# Redesigning a nanobody against an archaeal endonuclease

The target, an endonuclease from Euryarchaeota or possibly one domain of it: MKLTGLSNFVILKGEKLSKNRKICDHVIFIGNDRTIIVIVEFKSRNARPSEIEKKFTNCSTAALDILEKCDSPQYEFYHIVIVRNWRPHEYRKIVNMSLAIRGKRYPIIPLAKEVSLSDVLSRFQY

The starting nanobody: QVQLVESGGGLVQAGGSLRLSCAASGLTISLYSMGWFRQAPGKEREFVAAISRDGRTDYADSVKGRFTISRDNSKNTQYLQMNSLKPEDTAVYYCAANPFRPTRNGKLYQYWGQGTQVTVSS

This is the structural model for those sequences.
């Protein structure tokens, strides 16, 4: 399946990458000039920061294990949590959080309203 | 709350220089792509410059060679150095932050400042 402006991408359910019960919903690999790894969690309401941090750390580690088997090209992570109804204090905590993955820090990106995986992918066109 | 505050705007004669600053609070700019946009009266907001998390820059053709975007992560502040200013540079200048890759599409920036006025007289 290809979207306009993207050559190759693969979407995997997080449960396919790891047996860890604390895993993200989806991992997206996008093959551009470098490998873009998009980690996605959908929540209807509560986006507890410690739970999100653990899920994203586990998912990121699992994604890198996969990338290692594919000649470990350069990569960049995006960690996205999509919540239908954000609690303001959780939003404020999440926007100030970052993850350390293999020595590099990444923000956690909160998105509101009904955002689909297709909407997420459109952010990486061009 | 996330807050981006621009400063350094003002009145300057054509050919002059200004340096805009954008101080951030409630987010750590080292984790974000940062941008500058501007809007003249009666015109649509337009892209000026962007800088990635790792320091790569992009400029609108109209400012290339005259404007320089930079960042100081230790001060949580980005800058726009504007040289050889022209009357057509007159606008309100806005700081913006995007957790994704830098983009010229302003609709994709998640956080915005209130703007600072730059007026270039002939």
């Amino acid at each position: 399946m290809k979207l306009t402006g993207l050559s190759n991408f693969v979407i995997l359910k997080g449960e396919k990458l790891s047996k860890n019960r604390k895993i993200c919903d989806h991992v997206i690999f996008i093959g551009n000039d470098r490998t873009i790894i998009v980690i996605v969690e959908f929540k209807s309401r509560n986006a507890r920061p410690s739970e999100i941090e653990k899920k994203f750390t586990n998912c990121s580690t699992a994604a890198l294990d996969i990338l290692e088997k594919c000649d470990s090209p350069q990569y960049e992570f995006y960690h996205i949590v999509i919540v239908r109804n954000w609690r303001p204090h959780e939003y404020r905590k999440i926007v100030n959080m970052s993850l350390a993955i293999r020595g590099k820090r990444y923000p956690i990106i909160p998105l509101a309203k009904e955002v689909s995986l297709s909407d997420v992918l459109s952010r990486f066109q061009y | 709350q996330v807050q981006l505050v621009e400063s350094g705007g003002g009145l300057v004669q054509a050919g002059g220089s200004l340096r805009l600053s954008c101080a951030a609070s409630g987010l750590t700019i080292s984790l974000y792509s940062m941008g500058w946009f501007r809007q003249a009266p009666g015109k649509e907001r337009e892209f000026v410059a962007a800088i990635s998390r790792d320091g790569r820059t992009d400029y609108a053709d109209s400012v290339k060679g005259r404007f320089t975007i930079s960042r100081d992560n230790s001060k949580n502040t980005q800058y726009l150095q504007m040289n050889s200013l022209k009357p057509e540079d007159t606008a309100v200048y806005y700081c913006a932050a995007n957790p994704f890759r830098p983009t010229r599409n302003g609709k994709l920036y998640q956080y915005w400042g209130q703007g600072t006025q730059v007026t270039v007289s002939s």

The site on the target combined strand residues, including Ile36, Tyr78, Pro107 and Ile109, with helical patches at Tyr91 to Asn96 and Ser122 to Phe124, and the tail ending in Tyr126. The nanobody met it mainly through its CDR1 and CDR3 loops.

All structures and binding outcomes here are predictions, with no affinity measurements behind them. Each design was compared with the baseline, the best one up to that point. Changes always refer to the nanobody, and both chains are numbered sequentially, without an antibody numbering scheme.

## Leu27 to Phe

Phenylalanine in place of Leu27, in CDR1, was predicted to be beneficial. Leucine had only brushed the target's Asn96, and the ring grazed Val95 as well. It may have covered that helix a little better, though such light contacts explain little. This design became the baseline.

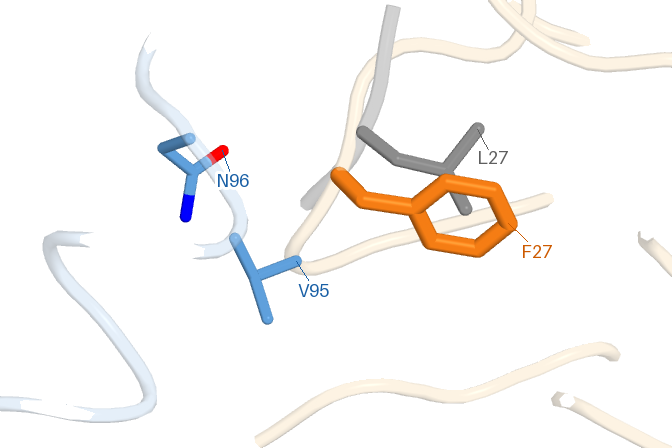
Phenylalanine in place of Leu27 near Val95 and Asn96, with the old side chain gray, the new one orange and target residues blue. In every panel, a dashed line is a polar contact in that particular model; only those that persist from model to model count as bonds in the text.

## Phe27 to Leu, Leu31 to Ile, Asn105 to Ser, Gly106 to Glu

Leucine in place of Phe27, isoleucine in place of Leu31, serine in place of Asn105 and glutamate in place of Gly106 were together predicted to weaken binding sharply. Leu31 had rested on the target's Arg105 and Pro107, while isoleucine kept only Pro107. Position 27 retained its light contacts, and the two CDR3 positions had no lasting ones before or after. Thinner CDR1 packing may have contributed, despite a new hydrogen bond from the nanobody's Tyr32 to the target's Val95 backbone. None of the changes was kept.

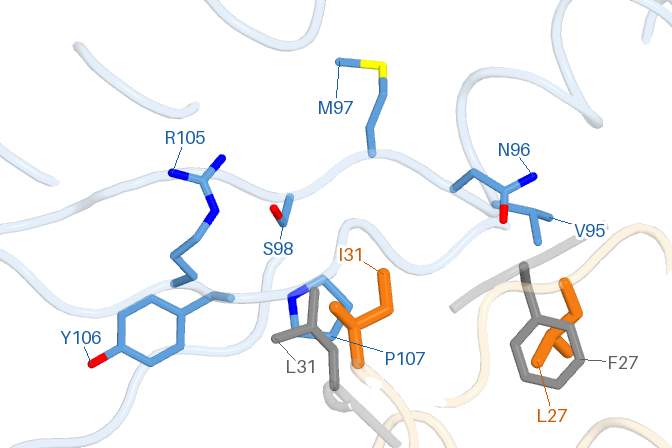
Isoleucine in place of Leu31 and leucine in place of Phe27, with the target's Val95, Asn96, Arg105 and Pro107.

## Leu31 to Phe, Ser33 to Asn, Pro102 to Tyr, Leu108 to Tyr

The next design put phenylalanine in place of Leu31, asparagine in place of Ser33, and tyrosine in place of both Pro102 and Leu108. It was predicted to strengthen binding. Phe31 added the target's Ser98 to Arg105 and Pro107. Tyr108 lay against the target's Arg123 and Tyr126, where leucine had only skimmed Arg123. Tyr102 just reached Tyr126, and position 33 stayed out of contact. Broader aromatic packing plausibly helped, although no one change can be credited. All four were carried forward.

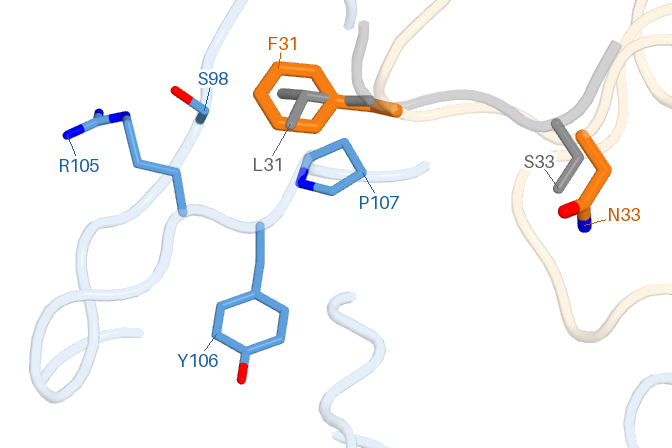
Phenylalanine in place of Leu31 and asparagine in place of Ser33, with the target's Ser98, Arg105 and Pro107.

## Arg53 to Lys

In CDR2, lysine in place of Arg53 was predicted to be beneficial. Both formed a salt bridge with the target's Glu76, but lysine gave up arginine's hydrogen bond and packing with Tyr78. The contacts therefore did not explain the gain. Lys53 joined the baseline.

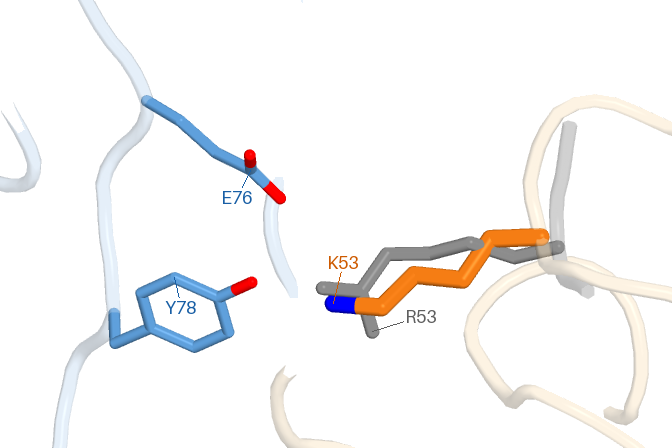
Lysine in place of Arg53, beside the target's Glu76 and Tyr78.

## Phe100 to Asp

Aspartate in place of Phe100 was predicted to be strongly deleterious, and no reliable binding pose emerged. This CDR3 ring had nestled among the target's Ile80, Ile109, Leu111, Arg123 and Phe124. A short, charged side chain would leave that largely hydrophobic patch unfilled and be costly to bury. Phe100 stayed.

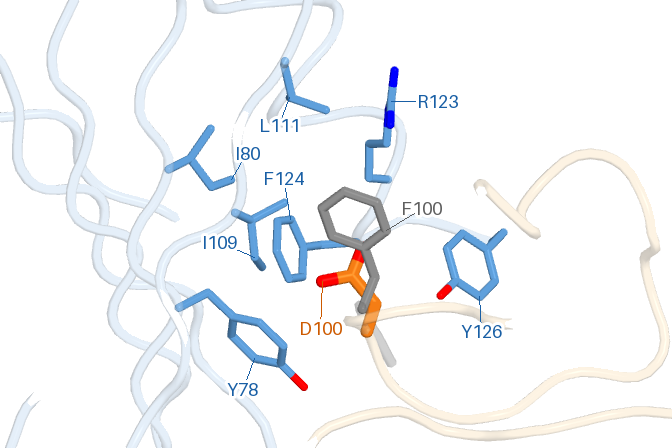
Aspartate in place of Phe100, overlaid on the earlier pose with the target's Ile80, Ile109, Leu111 and Phe124.

## Phe31 to Trp, Asn98 to Asp, Pro99 to Lys, Tyr111 to Trp

With tryptophan in place of Phe31, aspartate in place of Asn98, lysine in place of Pro99 and tryptophan in place of Tyr111, predicted binding weakened greatly. The pose became uncertain, so the new contacts were unknown. Asn98 had made no stable contact, but the set disturbed Phe31's packing site, put a charge where Pro99 had met the target's Ile109, and removed the hydroxyl suited to bonding with the target's Tyr91. Any of these could have mattered, and the baseline stood.

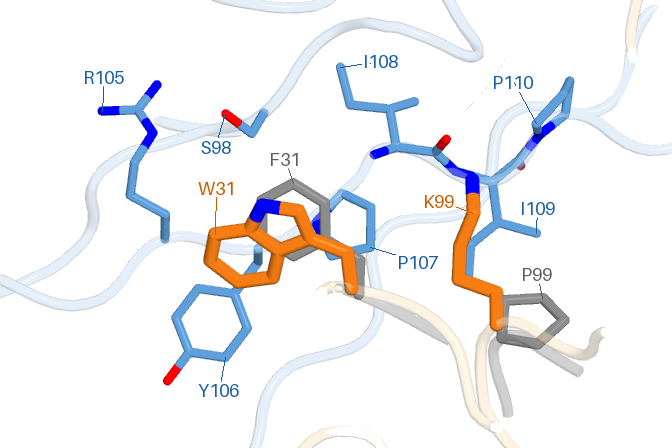
Tryptophan in place of Phe31 and lysine in place of Pro99, overlaid on the earlier pose with the target's Arg105, Pro107 and Ile109.

## Arg101 to Leu

Leucine in place of Arg101 was predicted to be neutral. It kept the packing against the target's Ile36, Phe124 and Tyr126 while losing hydrogen bonds to the last two. That suggested this CDR3 position depended more on nonpolar bulk than on charge. The baseline retained arginine.

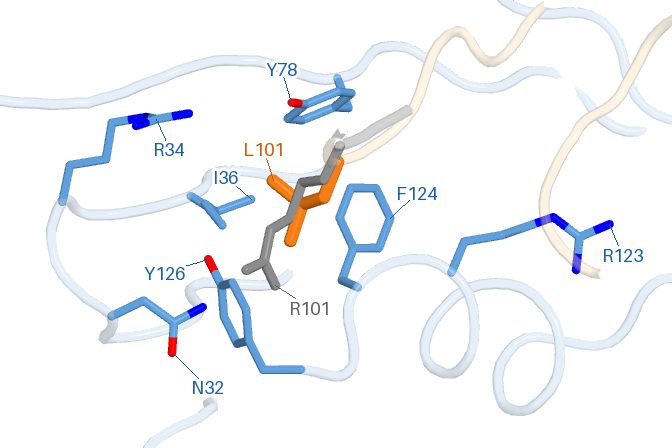
Leucine in place of Arg101, among the target's Ile36, Phe124 and Tyr126.

## Phe31 to Ile

Isoleucine in place of Phe31 was predicted to weaken binding considerably. The ring's contacts with the target's Ser98, Arg105 and Pro107 gave way to packing on Tyr106 and a backbone hydrogen bond to Tyr78. The nanobody's Gly26 and Arg101 also lost their hydrogen bonds to the target. The smaller, branched side chain apparently seated CDR1 differently, and it was not adopted.

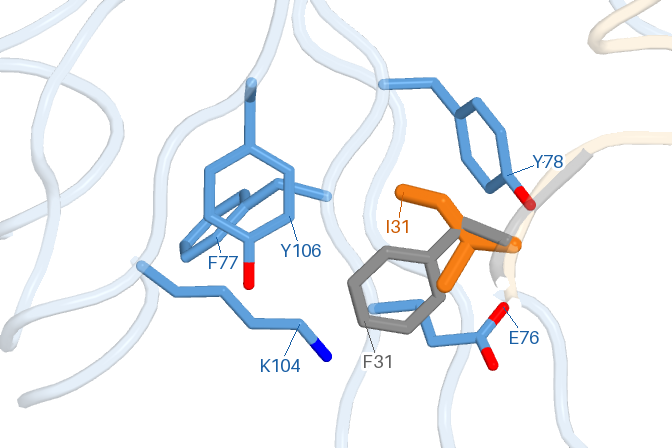
Isoleucine in place of Phe31, with the old binder overlaid on the new pose near the target's Tyr78 and Tyr106.

## Pro99 to Phe

Phenylalanine in place of Pro99 was predicted to be highly deleterious. It still touched the target's Ile109, but Phe31 lost the target's Arg105, and the nanobody's Gln110 lost its hydrogen bond to the target's Pro110 backbone. Proline's compact, rigid ring may have held CDR3 in a shape that suited its neighbors. It remained in the baseline.

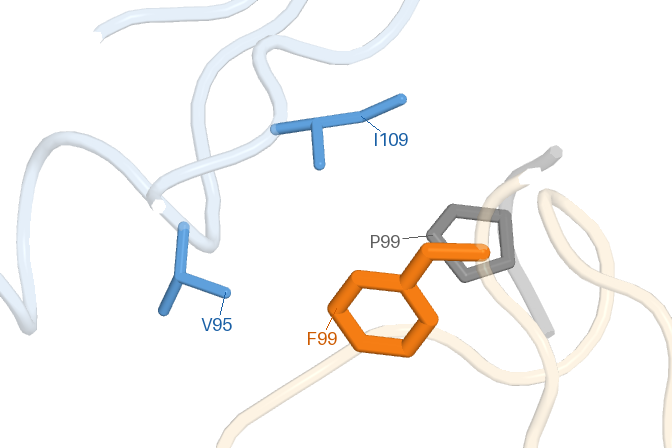
Phenylalanine in place of Pro99, near the target's Val95 and Ile109.

## Gly26 to Leu, Pro99 to Glu, Arg101 to Val, Tyr102 to Phe

This design had leucine in place of Gly26, glutamate in place of Pro99, valine in place of Arg101 and phenylalanine in place of Tyr102. It was predicted to weaken binding severely and yielded no dependable pose. Gly26 had bonded through its backbone to the target's Asn96, while Arg101 and, faintly, Tyr102 had touched the target's tail. Losing proline and placing a charge beside the target's Ile109 was one plausible cause among several. The set was dropped.

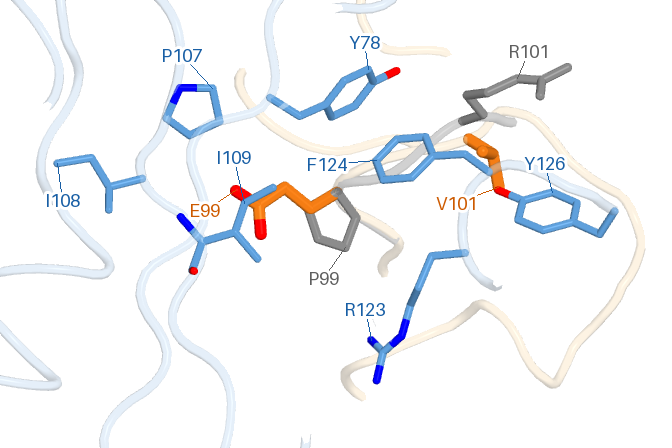
Valine in place of Arg101 and glutamate in place of Pro99, overlaid on the earlier pose with the target's Ile109, Phe124 and Tyr126.

## Tyr32 to Pro

A large predicted loss of binding followed from proline in place of Tyr32, and the complex could not be modelled with confidence. The tyrosine had only grazed the target's Val95, so direct contact hardly accounted for it. Proline restricts the backbone and may have distorted CDR1 next to Phe31. Tyrosine was retained.

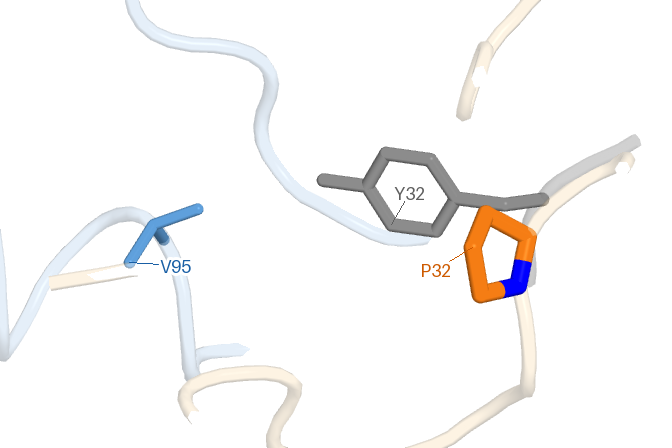
Proline in place of Tyr32, overlaid on the earlier pose near the target's Val95.

## Arg101 to Ile, Thr103 to Val, Asn105 to Ser, Lys107 to Arg

Within CDR3, isoleucine in place of Arg101, valine in place of Thr103, serine in place of Asn105 and arginine in place of Lys107 were jointly predicted to be beneficial. Ile101 packed against the target's Ile36, Tyr78 and Phe124, giving up arginine's hydrogen bonds. Val103 lost threonine's contact with the target's Tyr126, and position 105 remained unengaged.

Where lysine had found no steady partner, Arg107 hydrogen bonded to the backbone of the target's Gln125 and Tyr126. The nanobody's Tyr102 also settled against those two residues and Phe124. A better fit around the tail may explain the gain, and all four changes entered the baseline.

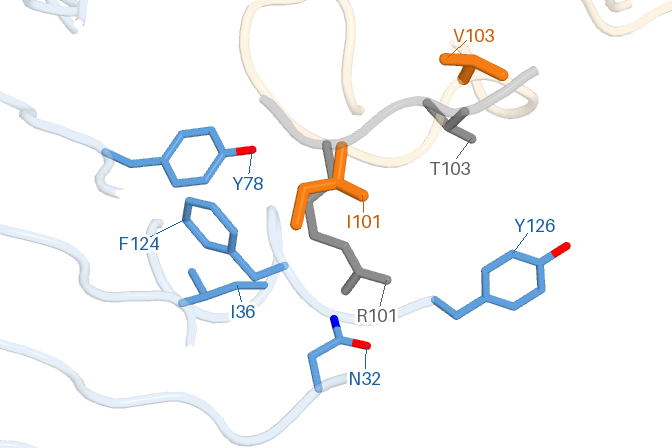
Isoleucine in place of Arg101 and valine in place of Thr103, with the target's Ile36, Tyr78, Phe124 and Tyr126.

## Lys53 to Arg, Phe100 to Tyr, Tyr102 to Glu, Arg107 to Leu

Arginine in place of Lys53, tyrosine in place of Phe100, glutamate in place of Tyr102 and leucine in place of Arg107 were predicted to be very deleterious, leaving the pose unresolved. Lys53 had by then been only lightly engaged. The other changes added a hydroxyl at the hydrophobic patch and removed a ring and a hydrogen-bonding side chain from the target's tail. Their effects could not be separated, and none was kept.

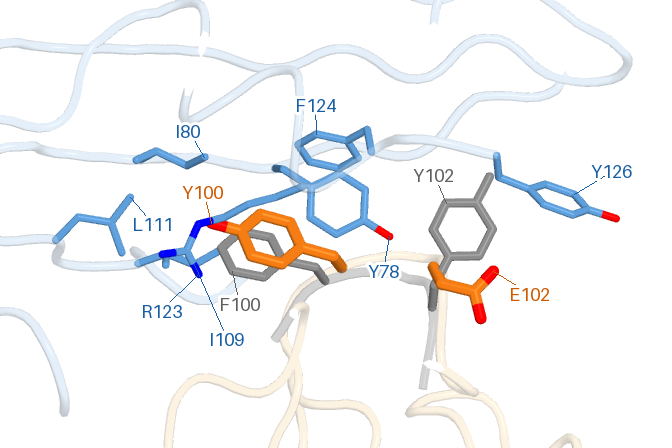
Tyrosine in place of Phe100 and glutamate in place of Tyr102, with the target's Ile109, Phe124 and Tyr126.

## Phe31 to Val, Pro99 to Val, Phe100 to Trp, Tyr111 to Val

Valine in place of Phe31, Pro99 and Tyr111, with tryptophan in place of Phe100, was predicted to weaken binding drastically. No trustworthy pose was found. Valine could neither span the target's Ser98, Arg105 and Pro107 nor hydrogen bond through its side chain to Tyr91. The other two changes may have upset the fit around the target's Ile109. The baseline was unchanged.

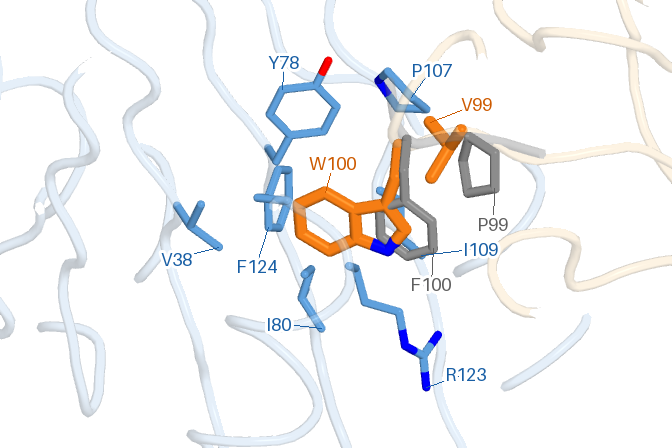
Tryptophan in place of Phe100 and valine in place of Pro99, overlaid on the earlier pose with the target's Ile80, Ile109 and Phe124.

## Ile101 to Gln, Tyr102 to Trp, Tyr108 to Glu, Gln110 to Tyr

Glutamine in place of Ile101, tryptophan in place of Tyr102, glutamate in place of Tyr108 and tyrosine in place of Gln110 were predicted to be strongly deleterious as a set. The pose shifted, positions 101 and 102 went from packing to glancing contact, and Arg107 lost its bonds to the target's tail. Glu108 traded tyrosine's packing for a salt bridge with the target's Arg123, and Tyr110 added packing on the target's Pro110 and Leu111. Those additions apparently could not offset the looser fit, and the design was set aside.

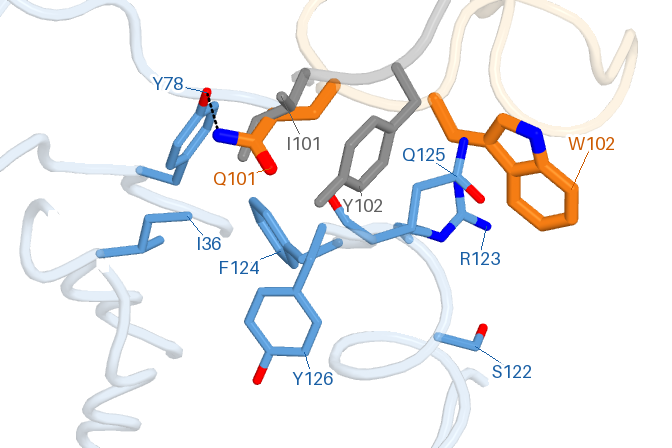
Glutamine in place of Ile101 and tryptophan in place of Tyr102, with the target's Ile36, Tyr78, Phe124 and Gln125.

## What this target wants from a binder

The best design overall was the baseline that introduced Ile101 and Arg107. It had a confidently modelled interface and was predicted to bind far more strongly than the starting nanobody.

Its sequence: QVQLVESGGGLVQAGGSLRLSCAASGFTISFYNMGWFRQAPGKEREFVAAISKDGRTDYADSVKGRFTISRDNSKNTQYLQMNSLKPEDTAVYYCAANPFIYVRSGRYYQYWGQGTQVTVSS

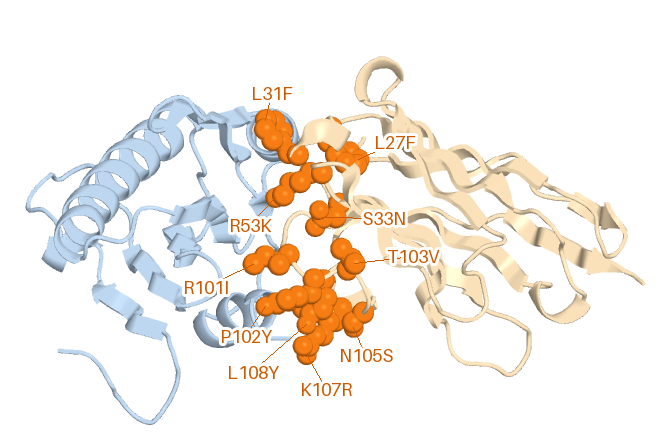
The final complex, with the target pale blue, the binder pale orange and side chains that differ from the start as orange spheres.

The predictions favor a nonpolar CDR3 core, with compact Pro99 and aromatic Phe100 against the target's Ile109, and Phe100 also reaching Arg123 and Phe124. Position 101 needs bulk that can pack near the target's Ile36, but no charge. In CDR1 they favor phenylalanine at 27 and at 31, the latter lying across the target's Ser98, Arg105 and Pro107. In CDR2 they prefer lysine to arginine at 53, for unclear reasons.

Around the target's tail, they favor Tyr102, Tyr108 and a hydrogen bond donor such as Arg107, though these arrived in groups and their individual worth is uncertain. The nanobody's Gly26, Gln110 and Tyr111 supply further hydrogen bonds, to the target's Asn96, Pro110 and Tyr91 respectively.

The clearest things to avoid, each predicted to be costly on its own, are isoleucine at 31, proline at 32, phenylalanine at 99 and aspartate at 100.